# Exploring a nanobody interface through mutation

The starting design is a 124-residue nanobody modelled against a glutamine amidotransferase domain-containing protein from a Candidatus Rokubacteria bacterium.

Target: MEVARVGIVGDFDAGYEIHHTSDRALAQLGLRPQWVASSEVSAQRPEERLAGYAGLLIAPASRPYRSIAGVHAAIRFARERGVPLVGT

Starting nanobody: QVQLQESGGGLVQTGGSLRLSCKASGRTDLLGSMAWSRQAPGKQREFVASIDLYDGDTYYSGSVKGRFTVSRDNAKETVYLQMNDLKPEDSAVYYCAASYATYEGRGDYPYYYWGRGTQVTVSS

Backbone model:
């Protein structure tokens, strides 16, 4: 049985401890955290990158997202498909 | 807290082989990925290889693909880098790295935990 994957939508910054804390928290819950850069989420076809996650987490930004449109599309995708979403 | 300790570096002739080890200690049960990077003097640190600890998928930089192999033990506490057909340009300090998360389909992303490094020197 595969461990449930949670997509962390945002732009990982190794110097921003909250990104690491988010990774650790998801792993402690027994989930498989996977980062998805904001720029990798298509505004037109977000399912191409986001299908298959059991849930999404919108990561807090240390600086402006590379693609705010990608973040908005991820939120829309979760709402329209009934995928659990946590935002900060 | 996770601590990483590399070993197995040394001096080897061109065409030779070395096997590096990275032992993780501390809260290692939650790690999702481990990787090797390297840095030669005056150069930027570059990705070498990684392994996804959930499914065992491996990733390699183009410069080492076919010559290097990353693997892990069954307990996921030690990751290895088998380096074959070594060349002078492989000379560098090799660092082990780890994170709780992965990126699907790639291994060349920033890692959070880092070891102190082990020197590999390939003589011509």
């Amino acid at each position: 049985m595969e461990v449930a994957r949670v997509g962390i939508v945002g732009d990982f910054d190794a110097g921003y401890e909250i990104h690491h804390t988010s990774d650790r928290a998801l792993a402690q819950l027994g989930l498989r955290p996977q980062w998805v850069a904001s720029s990798e989420v298509s505004a037109q076809r977000p399912e191409e990158r986001l299908a298959g996650y059991a849930g999404l987490l919108i990561a807090p930004a240390s600086r402006p997202y590379r693609s705010i449109a990608g973040v908005h599309a991820a939120i829309r995708f979760a709402r329209e498909r009934g995928v659990p979403l946590v935002g900060t | 807290q996770v601590q990483l300790q590399e070993s197995g570096g040394g001096l080897v002739q061109t065409g030779g082989s070395l096997r590096l080890s990275c032992k993780a200690s501390g809260r290692t049960d939650l790690l999702g990925s481990m990787a090797w990077s390297r840095q030669a003097p005056g150069k930027q640190r570059e990705f070498v290889a990684s392994i996804d600890l959930y499914d065992g998928d491996t990733y390699y930089s183009g410069s080492v693909k076919g010559r290097f192999t990353v693997s892990r033990d069954n307990a996921k506490e030690t990751v290895y880098l088998q380096m074959n057909d070594l060349k002078p340009e492989d000379s560098a300090v090799y660092y082990c790295a780890a994170s709780y998360a992965t990126y699907e389909g790639r291994g060349d992303y920033p890692y959070y935990y880092w070891g102190r490094g082990t020197q590999v020197t390939v003589s011509s």

Numbering runs sequentially along each chain, without an antibody scheme. All structures and outcomes here come from computer predictions, with nothing measured in a lab.

The nanobody leads with CDR3. Its Tyr100 lies against the target helix bearing His20, Asp23, Arg24 and Ala27, while its Thr102 pairs backbones with the target strand at Pro33 and Trp35. CDR1 meets the same helix, and CDR2 surrounds target Arg32. Each mutant alters the nanobody and is compared with the working design, the best so far.

## 1. Y54D+Y100N+Y112I

Tyr54 rests on target Arg32, Tyr100 spans the helix, and Tyr112 touches target His20. I'd call this mutant a heavy loser for predicted binding.

No reliable pose emerges. Removing three aromatic rings probably sacrifices too much packing, though their individual costs cannot be separated.

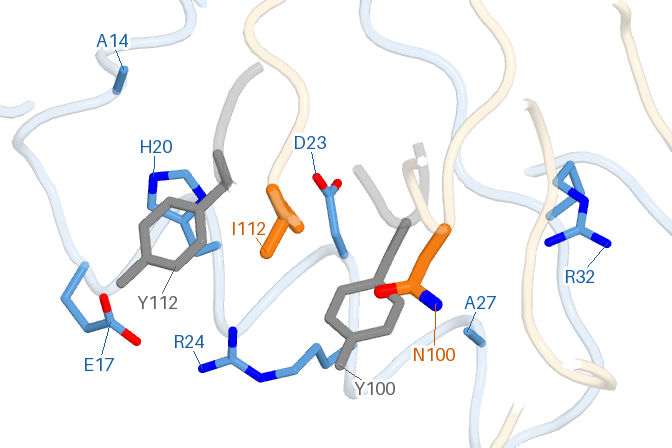
Y100N and Y112I near target His20, Asp23, Arg24 and Ala27, with old side chains gray, new ones orange and target residues blue. Here and below, any dashes link polar atoms that lie close in one sampled model; only those that persist from model to model count as bonds in the text.

## 2. Y100M+Y113I

Tyr100 and Tyr113 both lean on target His20. In simulations of the complex, this mutant is predicted to bind far less favorably than the working design.

Its placement is uncertain. Methionine and isoleucine are hydrophobic, but may be poor substitutes for flat rings against this helix.

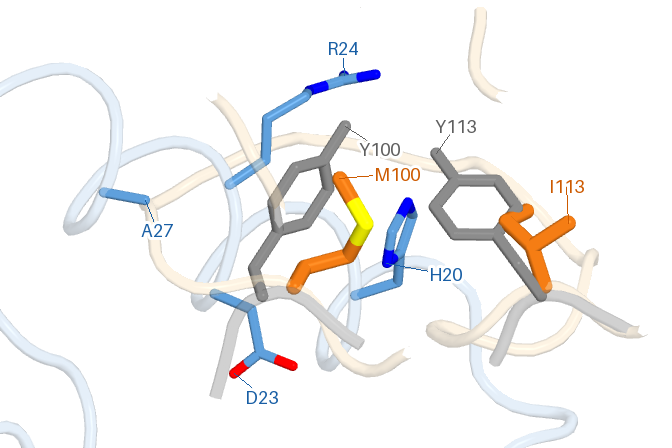
Y100M and Y113I, overlaid on the earlier pose, with target His20, Asp23, Arg24 and Ala27.

## 3. E104L+Y109H+Y112F

Glu104 forms salt bridges with target Arg5 and Arg49, Tyr109 has no lasting contact, and Tyr112 touches target His20. The mutant complex is predicted to be tighter, and it becomes the working design.

Leu104 packs against target Gln34, Val36 and Arg49 and pairs backbones with Trp35. Phe112 keeps His20, His109 stays clear, and Tyr103 picks up target Phe12. Closer strand packing may offset the lost salt bridges, but no mutation can be credited alone.

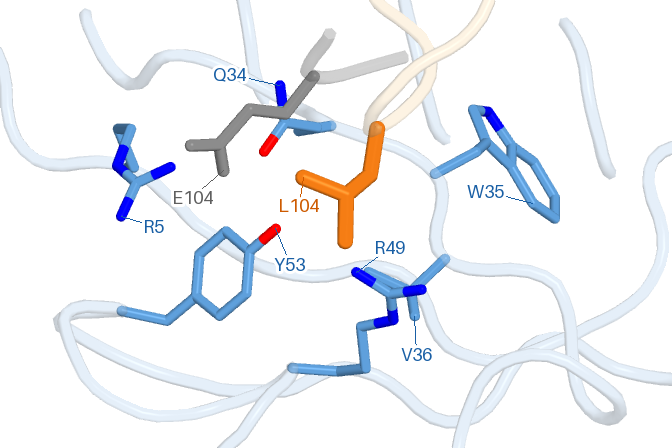
E104L among target Arg5, Gln34, Trp35, Val36 and Arg49.

## 4. Y103L+F112T

Tyr103 contacts target Phe12 and Trp35, while Phe112 sits against target His20. With these mutations, binding is expected to go down.

Thr112 hydrogen-bonds to His20, and Leu103 offers only a backbone hydrogen bond to target Gln34. Nearby, Ala101 loses its packing and Thr102 its bond to Gln34. The new polar contacts apparently cannot repay what goes with the rings.

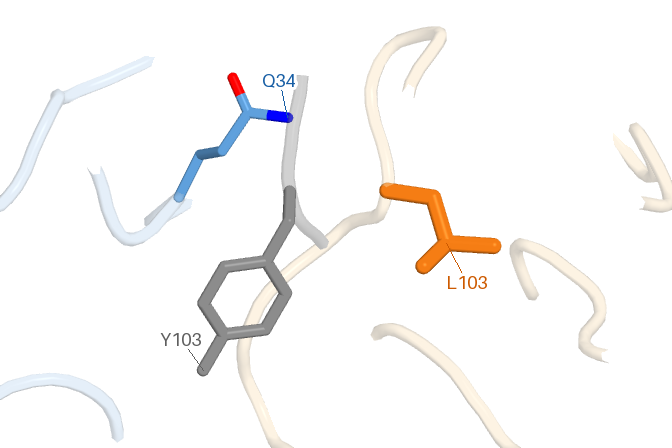
Y103L beside target Gln34, with the old binder overlaid on the new pose.

## 5. D55N+R106P

In the working design, Asp55 only grazes target Arg32, and Arg106 lies near the like-charged target Arg66. The mutant is predicted to bind much less avidly.

Neither replacement holds a target contact, which does little to explain so large a drop. Proline may distort CDR3, or the charge on Asp55 may matter at a distance.

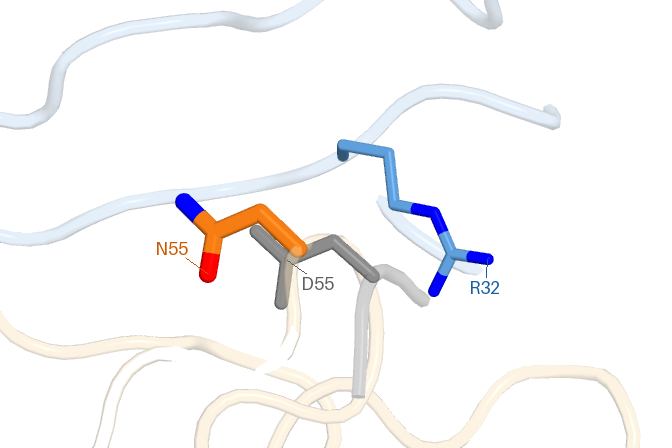
D55N beside target Arg32.

## 6. D52I+Y54D

Asp52 now has no stable partner, while Tyr54 lies against target Arg32. I'd call this pair a loser for predicted binding.

Ile52 makes no lasting contact. Asp54 forms a salt bridge with Arg32, which also gains hydrogen bonds to the nanobody backbone, but Ala101 leaves target Asp23. An exposed charge pair may be worth less here than a ring covering the arginine.

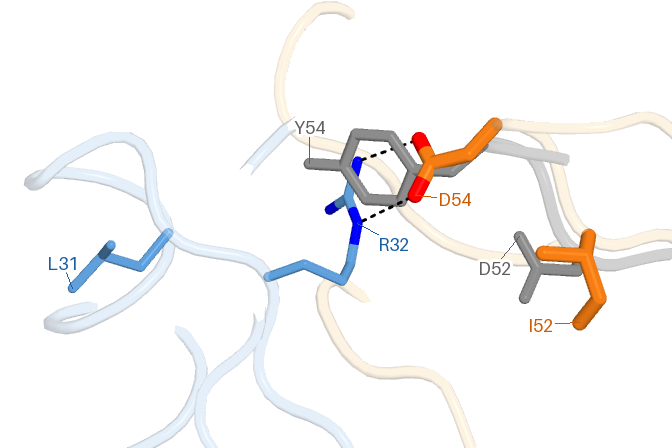
D52I and Y54D near target Leu31 and Arg32.

## 7. L30Q+Y113N

Leu30 in CDR1 packs against target Ala27 and Gln28, while Tyr113 currently has no steady partner. In simulations, this mutant is predicted to bind less favorably than the working design.

Gln30 still touches Ala27 and hydrogen-bonds to its backbone, but loses Gln28. Asn113 stays unengaged. This end of the helix may prefer broad hydrophobic cover to a polar side chain.

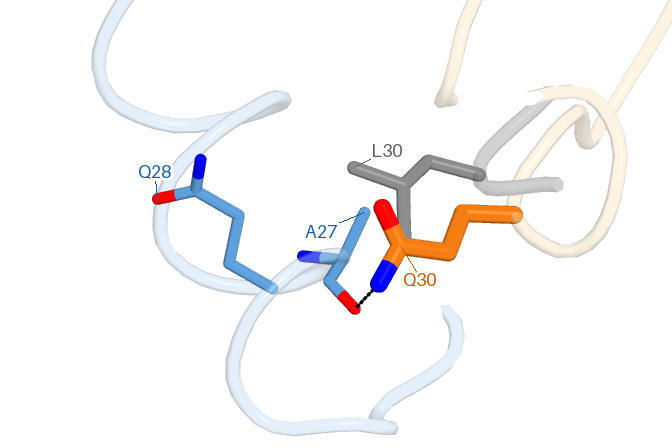
L30Q beside target Ala27 and Gln28.

## 8. L30F+T102A

Leu30 covers target Ala27 and Gln28. Thr102 pairs with the backbone of target Pro33 and Trp35 and hydrogen-bonds to Gln34. The modelled complex bearing both mutations is likely tighter, so both carry forward.

Phe30 retains both helix contacts, and Tyr54 and Arg106 gain packing on target Val3 and Arg49, respectively. Ala102 keeps only the Pro33 pairing, and Tyr103 loses target Phe12 and Trp35. The larger ring at 30 plausibly outweighs a thinner strand interface.

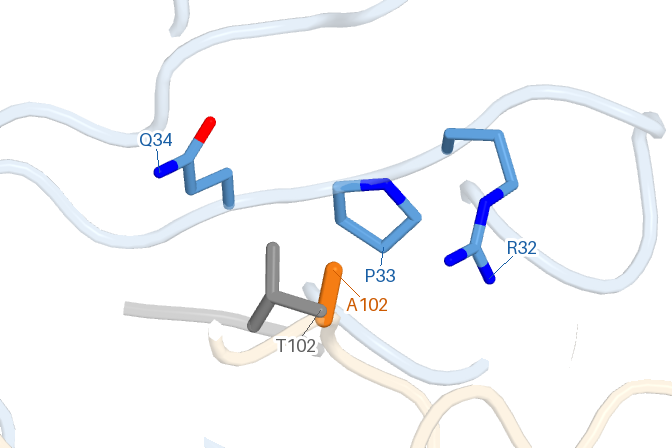
T102A beside target Arg32, Pro33 and Gln34.

## 9. F30V+D108Q+Y111M

Phe30 covers target Ala27 and Gln28, Asp108 forms a salt bridge with target Arg66, and Tyr111 brushes target Phe12 and Ala14. If these mutations are applied, predicted binding falls sharply.

The model cannot settle on a pose. Valine may be too short to cover the helix, though losing the charge or the tyrosine could also contribute.

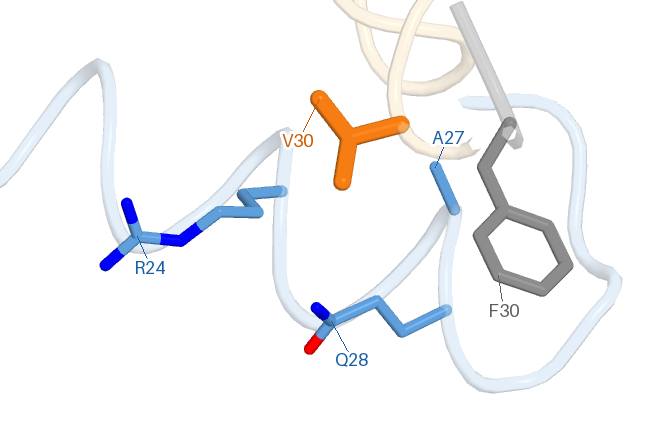
F30V, overlaid on the earlier pose, with target Arg24, Ala27 and Gln28.

## 10. A102T+P110I

Ala102 pairs backbones with target Pro33, and Pro110 skims target Phe12 and Trp35. This mutant is predicted to bind more avidly and becomes the working design.

The restored Thr102 regains its bonds to target Trp35 and Gln34, while Ile110 packs against Trp35. Tyr103 hydrogen-bonds to target Glu40 and Asp55 forms a salt bridge with target Arg32, although Asp108 loses its own. Fuller strand pairing and hydrophobic cover for the tryptophan may both help.

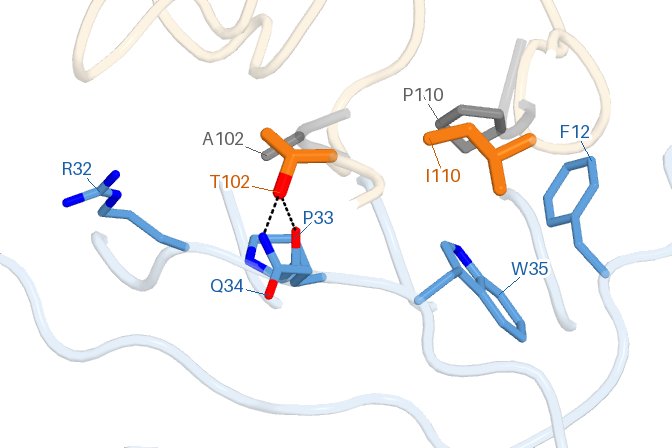
A102T and P110I with target Phe12, Pro33, Gln34 and Trp35.

## 11. S99D+L104Y+Y113L

Ser99 grazes target Asp23, Leu104 rests on target Arg49, and Tyr113 now packs against and hydrogen-bonds to target His20. I'd call the trio a clear loser, with far weaker predicted binding.

Tyr104 makes extensive contacts with target Gln34, Trp35, Glu40 and Arg49. However, Asp99 brings negative charge beside Asp23, and neither Leu113 nor Tyr100 holds His20. Damage at the helix probably overwhelms any local gain.

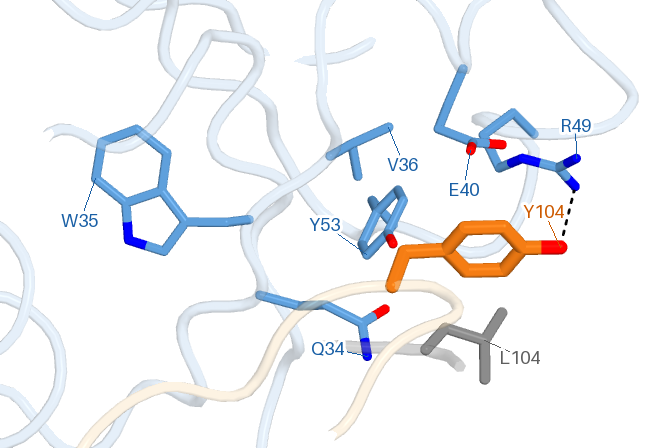
L104Y among target Gln34, Trp35, Glu40 and Arg49.

## 12. R27K+S99V+A101G

Nanobody Arg27 sits near the like-charged target Arg24, Ser99 brushes target Asp23, and Ala101 packs between Asp23 and target Pro33. In simulations, the mutant is expected to bind far less favorably.

No dependable pose results. Glycine removes a methyl group and adds flexibility, while valine adds branching, so either might unsettle this part of CDR3.

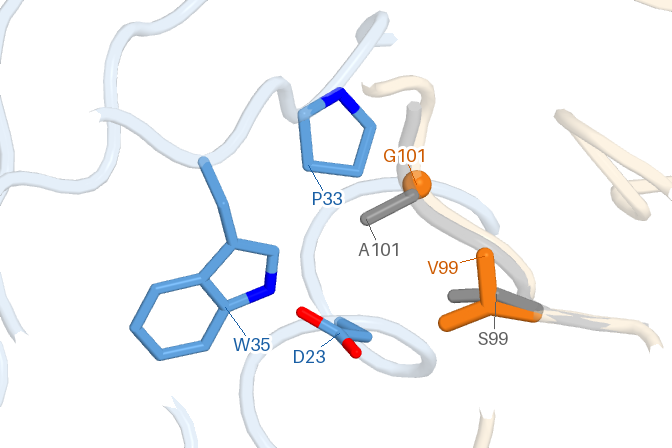
S99V and A101G, overlaid on the earlier pose, with target Asp23, Pro33 and Trp35.

## 13. Y100W+Y103K

Tyr100 lies along the target helix, and Tyr103 packs against and hydrogen-bonds to target Glu40. The mutant complex is predicted to be much looser.

Lysine could in principle pair with Glu40, but no trustworthy pose shows it. Tryptophan may be too bulky for the helix site, or the ring at 103 may be missed.

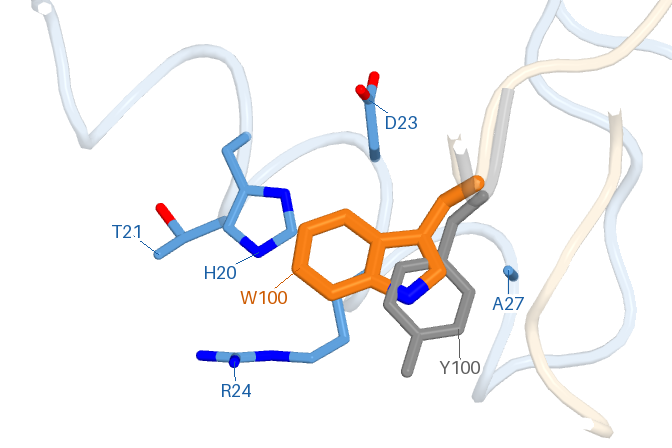
Y100W, overlaid on the earlier pose, with target His20, Asp23, Arg24 and Ala27.

## 14. D52T+Y111S

Asp52 makes only slight contact with target Arg32, as does Tyr111 with target Phe12. With both replaced, binding is expected to drop steeply.

The complex has no well-defined arrangement. Such light contacts do not explain the loss; these residues may instead support the nanobody's loops.

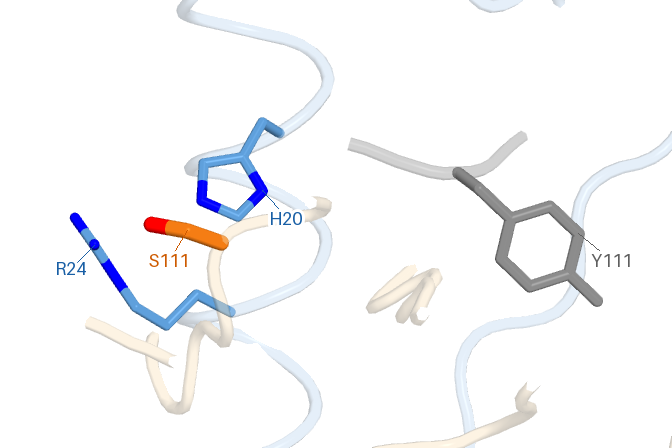
Y111S, overlaid on the earlier pose, with target His20 and Arg24.

## 15. I110F+F112E

Ile110 packs against target Trp35, and Phe112 against target Ala14 and His20. The mutant is predicted to bind far less avidly than the working design.

Phe110 contacts target Phe12 instead of Trp35. Glu112 keeps His20 and forms a salt bridge with target Arg24, but approaches the negative Glu17, while Tyr100 loses His20. Burying a charge in this aromatic cluster may cost more than the bridge returns.

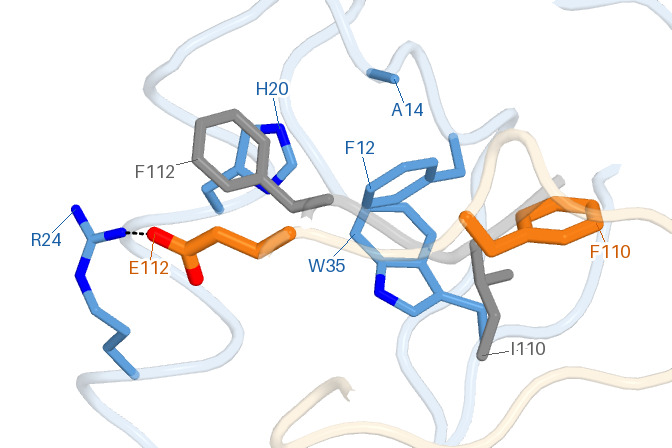
I110F and F112E among target Phe12, Ala14, His20, Arg24 and Trp35.

## 16. Y54F+L104E

Tyr54 rests on target Arg32, and Leu104 on target Arg49. I'd call this pair neutral for predicted binding, and the working design stays unchanged.

Phe54 preserves the packing, suggesting that the hydroxyl is dispensable. Glu104 restores a salt bridge to Arg49. Unless the effects cancel, this arginine accepts either a hydrophobic or an acidic partner.

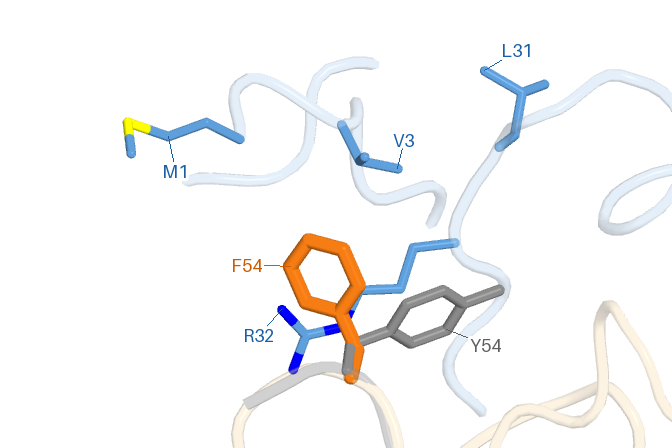
Y54F near target Val3, Leu31 and Arg32.

## 17. T102I+Y113T

Thr102 hydrogen-bonds to target Pro33, Gln34 and Trp35, while Tyr113 engages target His20. In simulations, this mutant is predicted to bind much less favorably.

Its position on the target is unresolved. Isoleucine adds bulk without a hydroxyl, and threonine has far less reach than tyrosine, so both the strand and helix contacts may suffer.

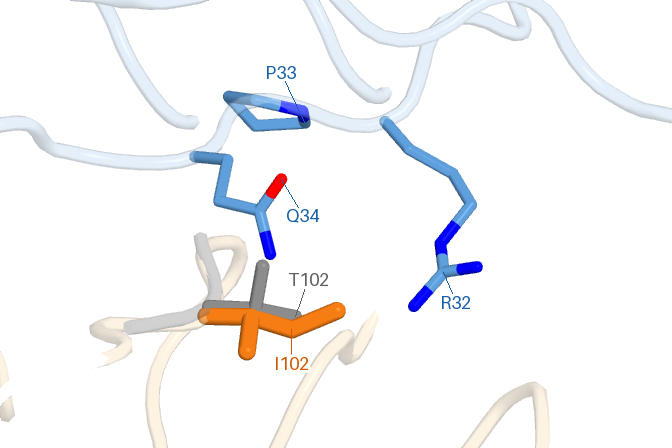
T102I beside target Arg32, Pro33 and Gln34.

## 18. R27F+S99D+I110V

Nanobody Arg27 lies near target Arg24, Ser99 skims target Asp23, and Ile110 covers target Trp35. The modelled complex with these mutations is likely much looser.

Phe27 finds no partner, Val110 merely brushes target Phe12, and Phe30 loses target Gln28. Asp99 again sits near Asp23. That repulsion and the shorter side chain at 110 probably outweigh any relief from removing the arginine.

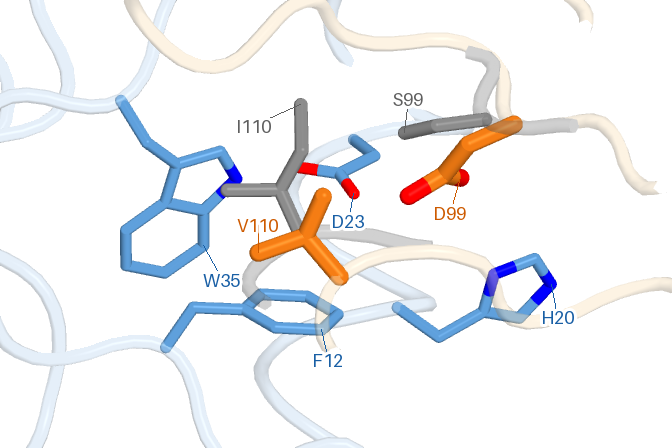
S99D and I110V with target Phe12, His20, Asp23 and Trp35.

## 19. Y54E+T102I

Tyr54 packs against target Arg32, and Thr102 bonds along the adjoining strand. If both are mutated, predicted binding goes down markedly.

Glu54 touches Arg32 without forming a salt bridge. Ile102 keeps the backbone pairing, but only packs against target Gln34 instead of hydrogen-bonding to it. Since alanine was tolerated here, isoleucine's bulk may matter alongside the lost hydroxyl and the missing ring at 54.

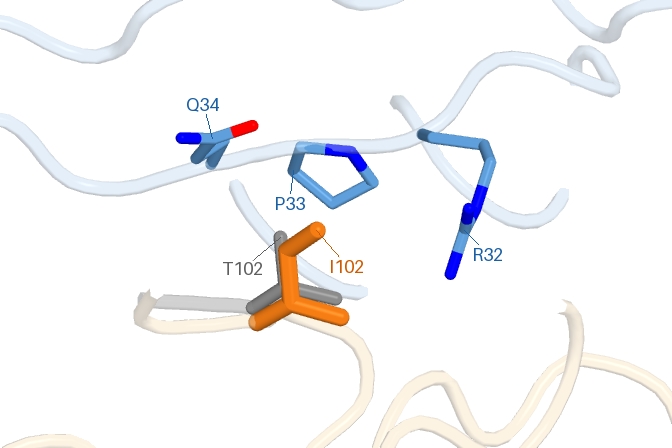
T102I with target Arg32, Pro33 and Gln34.

## What the predictions favor

The best design overall is mutant 10, which carries L30F+E104L+Y109H+P110I+Y112F relative to the start. It is predicted to bind far better than the starting nanobody, with a confidently modelled interface.

Final nanobody: QVQLQESGGGLVQTGGSLRLSCKASGRTDFLGSMAWSRQAPGKQREFVASIDLYDGDTYYSGSVKGRFTVSRDNAKETVYLQMNDLKPEDSAVYYCAASYATYLGRGDHIYFYWGRGTQVTVSS

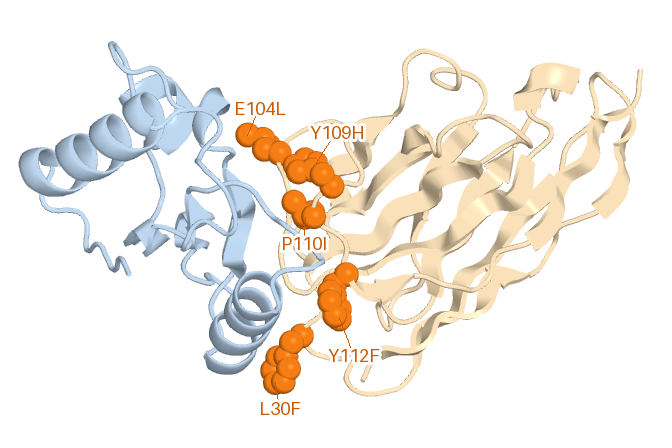
The whole final complex, with the target pale blue, the nanobody pale orange and side chains that differ from the start as orange spheres.

Every mutant combines mutations, so preferences at single positions remain inferences. On the target helix, the predictions favor aromatic cover: Tyr100 across His20, Asp23, Arg24 and Ala27, Phe112 and Tyr113 around His20, and Phe30 over Ala27 and Gln28.

Along the target strand, they favor backbone pairing through a small residue at 102, with threonine adding a bond to Gln34. Nanobody Ala101 fits beside target Pro33, Ile110 covers target Trp35, and Tyr103 reaches target Glu40. Target Arg32 suits a ring at 54 with Asp55 nearby, while target Arg49 appears content with leucine or glutamate at 104.

The predictions argue against an acid at 99 beside target Asp23, isoleucine at 102, replacing Tyr100, and trading interface rings for polar or charged side chains, even when a new hydrogen bond or salt bridge forms. They also favor leaving lightly engaged loop residues such as Asp52, Arg106 and Tyr111 in place.